A threonine on one of the target's helices sits at the centre of this site, with the CDR2 and CDR3 loops of a nanobody meeting over it. The target is a Ner winged helix-turn-helix DNA-binding domain-containing protein from Neisseriaceae.

Target sequence: MHPEMIKARLRMAGYTLADVARMTNVDASAVRLALRKPSLSGEKAIATVMQKPLHELFPERWTKDGQRIRPRYRHLYEEAA

Starting nanobody: EVQLVESGGGLVKPGGSLRLSCAASGFTISTYVMAWFRQAPGKEREFVSAIFRSGGTLYADSVKGRFTISRDNAKNSLYLQMNSLRAEDTAVYYCAATSDSGVPIFEPSNLAYWGQGTLVTVSS

Structure prediction before any mutation:
């Protein structure tokens, strides 16, 4: 899901990113970072509050069976541009 | 040694109210994410509500405005106040816990501890 859509849907449900961090006891910086870059704790916190699977929110970082895309291979996907 | 024991289930008419309790032992509930799940006959277990360590709460859309999760840290107990009950609320209700507040708690596999369940039947 596009980062701006994630923010918009959270706001429509009545949550800011700061609310997500406070509710889940995850660093606010980790939650904000998750919208731009891999952040394991931030991604899990957002998925919890939105009540959506990680692969729906972050399809480039999580497989459908719930596995993290390994960092060793991530630069191959990002640097292909 | 960790135990979660639910109580307060029963038979209630549509529009009625029930209050579920969950007594926890072997850990301090204020340091855990506490949650309620339910399982209707023939269906998968589904998320109902959670209370995080911070005291923040989360509700499934189907129960928002009707159910209220709370905890009493002094009694080490979790509660679910259920108002305006409907036939579709009929299920076995489970108390659950995890120490990892950053997991997607709506997935049952992410909860470490479970109670035995208490049956709620909403029938006219």
């Amino acid at each position: 899901m596009h980062p701006e859509m994630i923010k918009a849907r959270l706001r429509m449900a009545g949550y800011t990113l700061a609310d997500v961090a406070r509710m889940t006891n995850v660093d606010a910086s980790a939650v904000r970072l998750a919208l731009r870059k891999p952040s394991l704790s931030g991604e899990k916190a957002i998925a919890t509050v939105m009540q959506k699977p990680l692969h729906e929110l972050f399809p480039e970082r999580w497989t459908k069976d719930g596995q993290r895309i390994r960092p060793r291979y991530r630069h191959l996907y990002e640097e292909a541009a | 040694e960790v135990q979660l024991v639910e109580s307060g289930g029963g038979l209630v008419k549509p529009g009625g109210s029930l209050r579920l309790s969950c007594a926890a032992s072997g850990f301090t509930i204020s340091t855990y994410v506490m949650a309620w799940f339910r399982q209707a006959p023939g269906k998968e277990r589904e998320f109902v509500s959670a209370i995080f360590r911070s005291g923040g709460t989360l509700y499934a859309d189907s129960v928002k405005g009707r159910f209220t999760i709370s905890r009493d840290n002094a009694k080490n107990s979790l509660y679910l106040q259920m108002n305006s009950l409907r036939a579709e609320d009929t299920a076995v209700y489970y108390c659950a816990a995890t120490s990892d507040s950053g997991v997607p708690i709506f997935e049952p596999s992410n909860l470490a501890y479970w109670g035995q369940g208490t049956l709620v039947t909403v029938s006219s």

Every structure and binding effect here is computed, not measured. Numbering runs sequentially along each chain and follows no antibody scheme.

That threonine is Thr48. At the start, the binder's Phe52, Leu58, Ile105 and Phe106 surround it, and the backbone of Val103 hydrogen bonds to it. Nearby, the target's Gln51 meets the binder's framework Phe47 and the backbone of Tyr59.

The first design carries R53P in CDR2 and G102N in CDR3. Arg53 only grazes the target's Asn25, while Gly102 lies loosely over its Thr24, Val26, Lys44 and Ala45. With these mutations, predicted affinity rises sharply. Pro53 makes no lasting contact, but Asn102 settles against the residues glycine skimmed and hydrogen bonds to the target backbone at Ser41 and Ala45. In CDR2, Ser54 trades its bonds to the target backbone for one to Arg22, Thr57 and Leu58 reach the target's Tyr15, and Phe52 leaves Thr24. Filling the space beside glycine is the likeliest gain, though proline may help by shaping CDR2. Both mutations are carried forward.

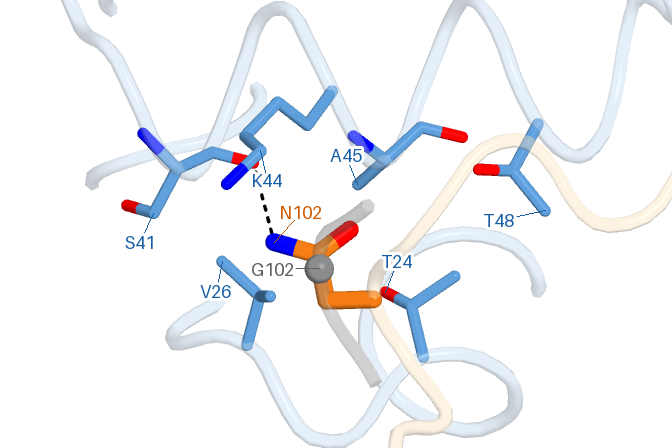
G102N beside target Thr24, Val26, Ser41, Lys44 and Ala45, with the old side chain gray, the new one orange and target residues blue. Dashes in these pictures mark polar contacts in a single prediction; only those that persist from model to model count as bonds in the text.

Next come S54D and S101E. Ser54 hydrogen bonds to the target's Arg22, and Ser101 rests on its Thr24, bonding to the backbone there. The pair greatly weakens predicted affinity, and no reliable pose emerges. Carboxylates are costly to strip of water and cannot donate a hydrogen bond as serine does, which may be the trouble at either position.

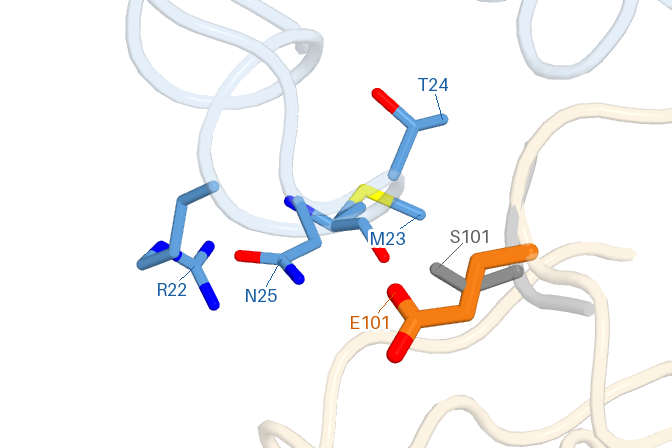
S101E, laid onto the earlier design's pose, near target Arg22, Met23, Thr24 and Asn25.

S101Y and N102D change neighbours in CDR3, the serine on the target's Thr24 and the asparagine bonded to its Ser41 and Ala45. What this does to modelled binding, relative to the running best, is reduce it severely. The binder cannot be placed with confidence. Aspartate keeps asparagine's shape but has no hydrogen to offer a backbone carbonyl, and tyrosine may simply be too bulky.

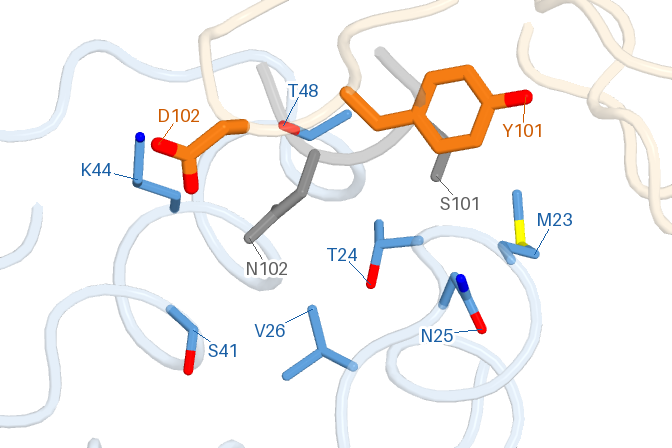
N102D and S101Y, laid onto the earlier design's pose, with target residues including Thr24, Val26, Ser41 and Lys44.

Another design pairs F52L with S101R. Phe52 lies across the target's Met23 and Thr48, close to where Ser101 holds Thr24. Introducing the two lowers computed affinity a long way and leaves the pose uncertain. Leucine may cover that patch less well than a flat ring, but its effect cannot be separated from that of the long, charged arginine.

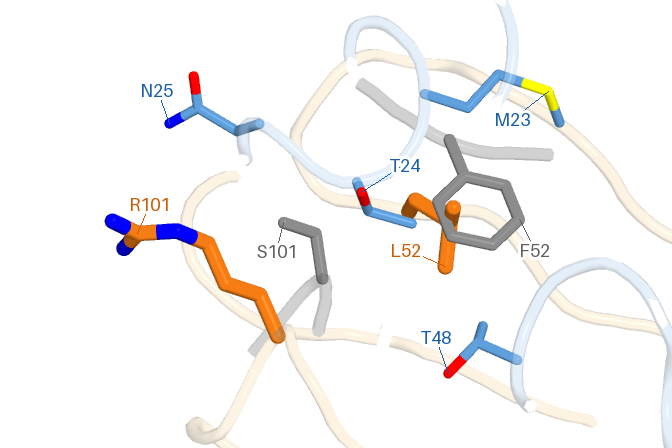
F52L and S101R with target Met23, Thr24, Asn25 and Thr48.

F106L alone replaces the CDR3 ring that spans the target's Thr48, Gln51 and Lys52. Predicted affinity is much diminished versus the running best. Leucine keeps Gln51 and Lys52 but misses Thr48. Elsewhere, Ser54 loses the target's Arg22 and Asn102 its Thr24. Hydrophobicity alone seems insufficient, and the ring's reach to Thr48 probably helps seat the whole binder.

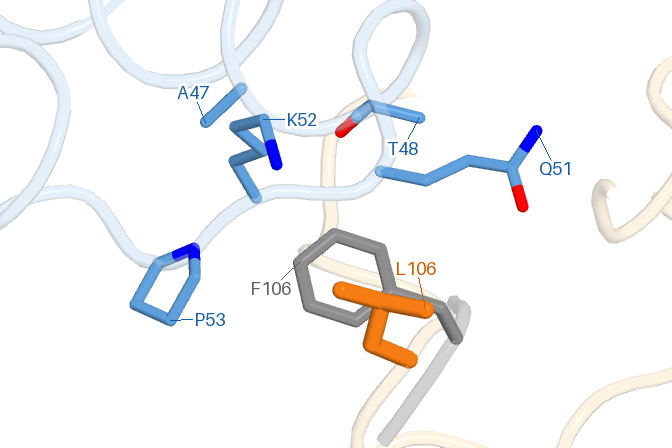
F106L with target Ala47, Thr48, Gln51, Lys52 and Pro53.

F52T and T57M both fall in CDR2, where Phe52 covers the target's Met23 and Thr48 and the backbone of Thr57 bonds to its Tyr15. So modified, the binder's expected affinity falls steeply, with no dependable pose to inspect. A backbone bond could in principle survive a new side chain, so I suspect the lost ring, though methionine may contribute.

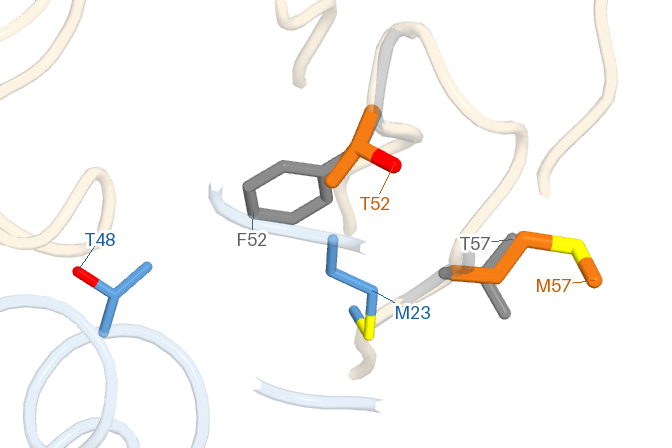
F52T and T57M, laid onto the earlier design's pose, with target Met23 and Thr48.

S54R and Y59W replace the serine bonded to the target's Arg22 and the tyrosine whose backbone bonds to its Gln51. Together they weaken predicted affinity substantially. Trp59 keeps the backbone bond, Arg54 lies against the target's Arg22 and bonds to its Asn25, and Asn102 slips off Thr24. Two positive charges side by side may cost more than the new bond returns, although tryptophan's bulk could also matter.

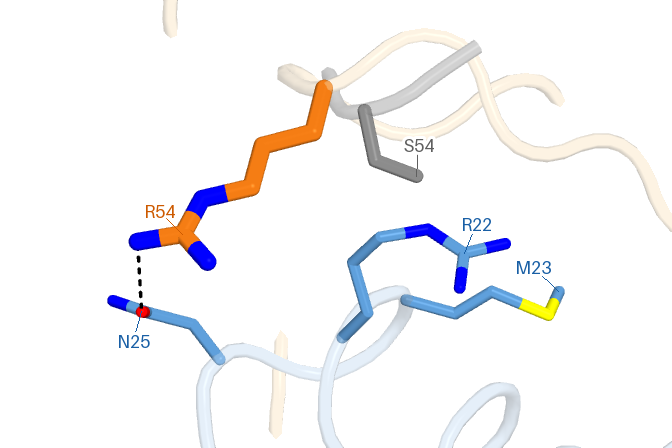
S54R with target Arg22, Met23 and Asn25.

S54N and S101Q put amides in place of the serines that bond to the target's Arg22 and Thr24. Their effect on computed binding is to improve it, and this becomes the running best. Both serine hydrogen bonds go. Instead, Asn54 rests against the target's Met23, and Gln101 stretches along its Thr24 and Asn25. Somewhat larger neutral side chains plausibly cover this edge better without burying a charge, but neither can take the credit alone.

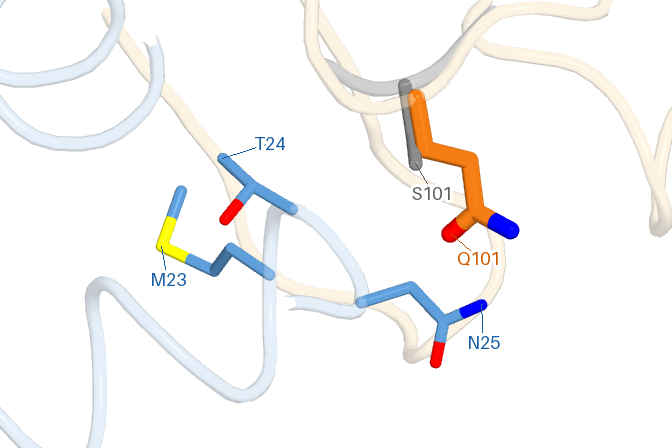
S101Q with target Met23, Thr24 and Asn25.

On that background, F106T exchanges the ring over the target's Thr48, Gln51 and Lys52 for a small polar side chain. Introducing it decreases predicted affinity heavily. Threonine reaches only Gln51, while Gln101 loses the target's Asn25 and Asn102 loses a backbone bond to its Lys44. As with leucine, shrinking this residue appears to loosen other parts of CDR3.

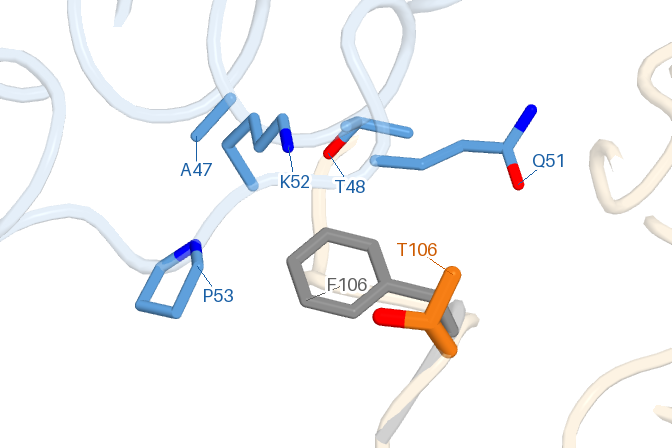
F106T with target Ala47, Thr48, Gln51, Lys52 and Pro53.

F52W enlarges the ring on the target's Met23 and Thr48, and Y59R changes the residue whose backbone holds its Gln51. Modelled affinity ends up far below the running best. Both new residues keep those contacts, but Asn54 shifts from the target's Met23 to the backbone of Arg22, and Gln101 and Asn102 both lose Thr24. The larger indole may be nudging its neighbours away, with arginine's share unresolved.

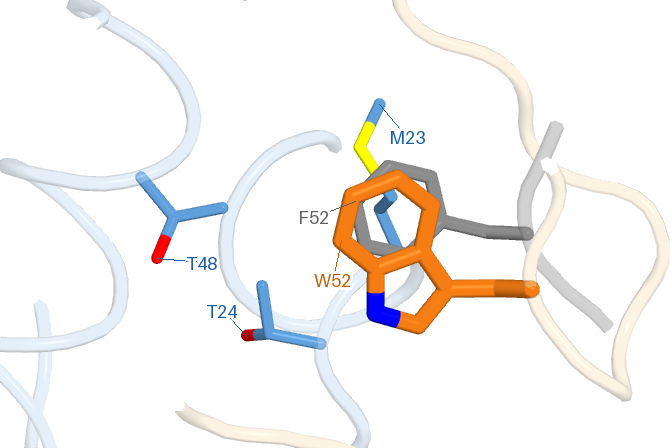
F52W with target Met23, Thr24 and Thr48.

N54E and N102A come next. Asn54 touches the target's Met23, and Asn102 sits among its Thr24, Val26, Lys44 and Ala45, bonded to the helix backbone. With this pair, predicted affinity drops sharply. Glu54 keeps Met23 and forms a salt bridge with the target's Arg22, Gln101 trades Asn25 for the Met23 backbone, and Pro104 reaches the target's Leu54. Ala102, however, makes only glancing contact. My reading is that an exposed salt bridge cannot repay the loss of a well-fitted amide.

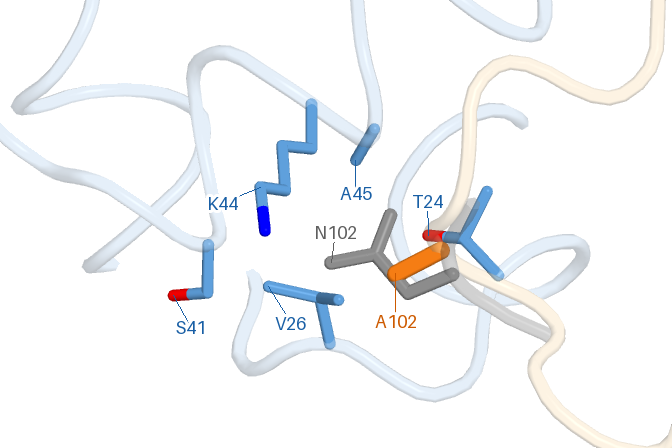
N102A with target Thr24, Val26, Ser41, Lys44 and Ala45.

P104L changes a CDR3 proline that just brushes the target's Thr48. The mutation improves predicted affinity and is carried forward. Leu104 lies against the target's Lys44, Ala47 and Leu54. Alanine, leucine and the aliphatic stem of lysine offer a nonpolar patch, which the longer side chain probably buries more fully than proline can.

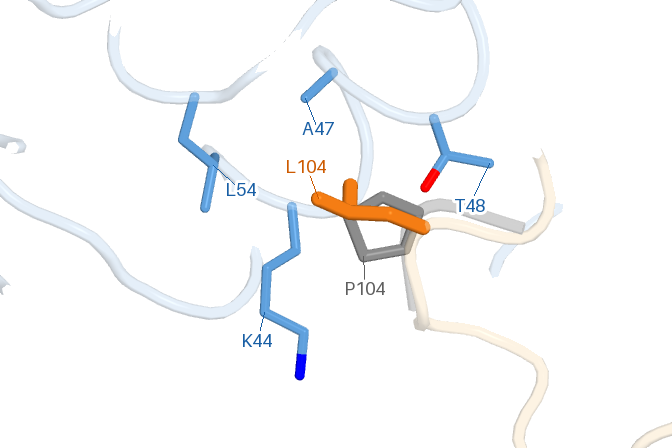
P104L with target Lys44, Ala47, Thr48 and Leu54.

L58H alters the CDR2 leucine lodged among the target's Tyr15, Val49 and Gln51. What it does to expected binding is reduce it drastically, and no trustworthy pose remains. A polar imidazole is presumably a poor match for this largely nonpolar recess, in shape as well as chemistry.

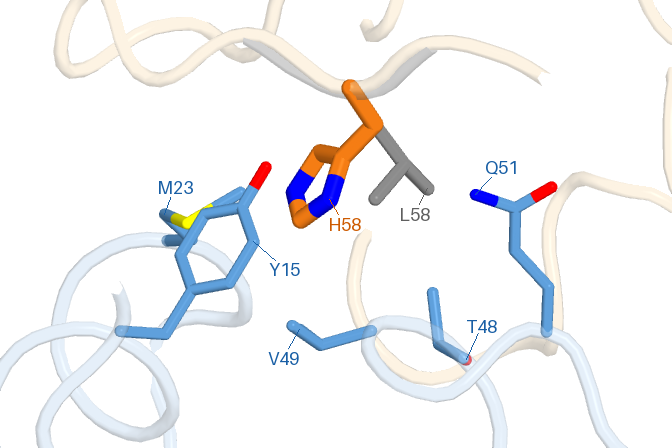
L58H, laid onto the earlier design's pose, with target Tyr15, Met23, Thr48, Val49 and Gln51.

L104I is combined with F106T. Leu104 covers the target's Lys44, Ala47 and Leu54, and Phe106 its Thr48, Gln51 and Lys52. Introducing both decreases computed affinity. Ile104 retains only Lys44, and Thr106 only Gln51. Isoleucine branches nearer the backbone, which may explain its shorter reach, but F106T was already costly alone, so this does not show that isoleucine itself does harm.

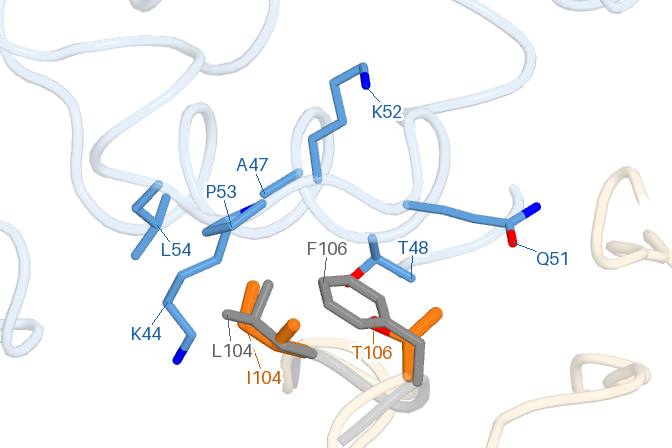
L104I and F106T with target residues including Lys44, Ala47, Thr48, Gln51, Lys52 and Leu54.

T31N moves to CDR1, where Thr31 has no persistent contact with the target. Predicted affinity is essentially retained, and the running best keeps its threonine. Asn31 does not engage the target either, as fits a position outside the interface.

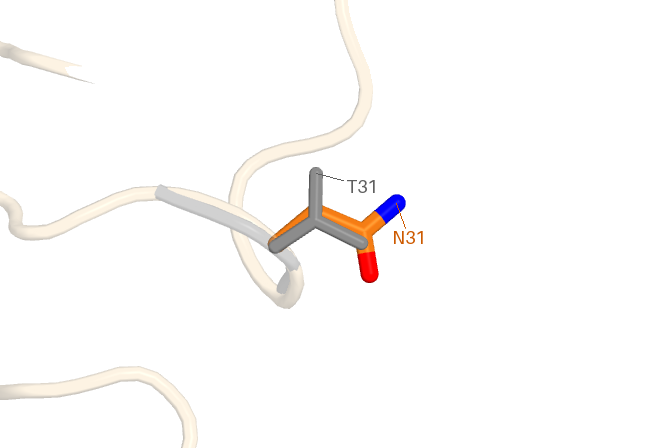
T31N, with no target residue close enough to be drawn.

N54G and N102G remove the side chain on the target's Met23 and the one bonded to its Ser41 and Ala45. With these mutations, modelled affinity falls a long way. Gly54 holds no steady contact, and Gly102 only skims the target's Lys44. Lost packing and hydrogen bonds are the likely cause, perhaps compounded by more flexible loops.

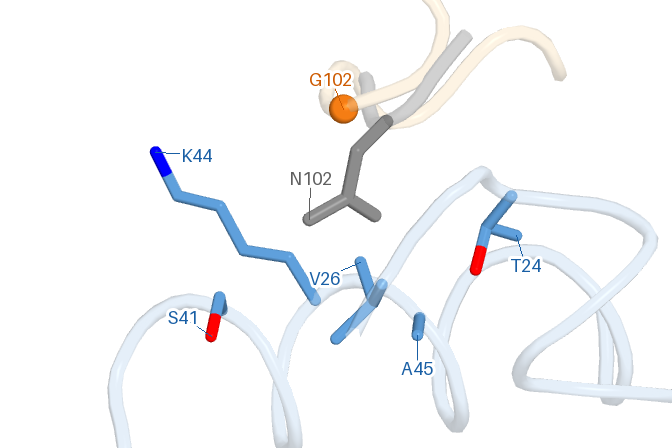
N102G with target Thr24, Val26, Ser41, Lys44 and Ala45.

L58F puts an aromatic ring where leucine meets the target's Tyr15, Val49 and Gln51. It weakens predicted affinity greatly, and the complex has no well-defined pose. Since histidine and phenylalanine both fare badly, the recess seems to select for leucine's size and branched shape more than for hydrophobicity alone.

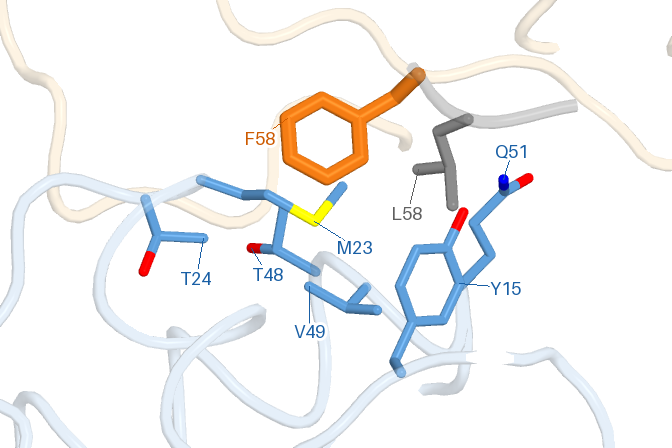
L58F with target Tyr15, Met23, Thr24, Thr48, Val49 and Gln51.

The best design overall carries R53P, S54N, S101Q, G102N and P104L. It is predicted to bind far better than the starting nanobody, and its interface is modelled with confidence.

Final sequence: EVQLVESGGGLVKPGGSLRLSCAASGFTISTYVMAWFRQAPGKEREFVSAIFPNGGTLYADSVKGRFTISRDNAKNSLYLQMNSLRAEDTAVYYCAATSDQNVLIFEPSNLAYWGQGTLVTVSS

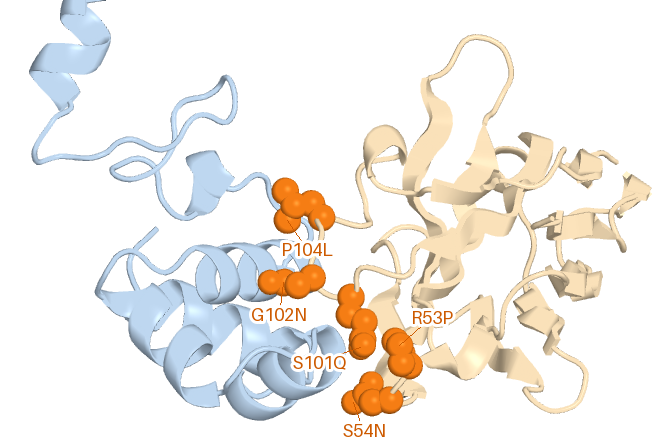
The whole final complex, with the target pale blue, the binder pale orange and side chains that differ from the start as orange spheres.

The predictions favor a binder that closely encloses the target's Thr48 and Gln51 with nonpolar side chains: Phe47, Phe52, Leu58, Ile105 and Phe106. Single mutations support the ring at 106 and leucine at 58, as well as leucine at 104 for the target's patch of Lys44, Ala47 and Leu54. The binder's backbone at 57, 59 and 103 adds hydrogen bonds to the target's Tyr15, Gln51 and Thr48, respectively.

Along the target's Met23 to Val26, they favor neutral amides, with the binder's Asn102 bonding to the adjacent helix backbone and Asn54 and Gln101 covering the edge, though this evidence comes from paired mutations. They argue against shrinking binder position 106 or putting a ring at 58 and, less directly, against resizing 52, stripping the amide from 102, or placing a charge at 54, 101 or 102, even where a salt bridge is on offer.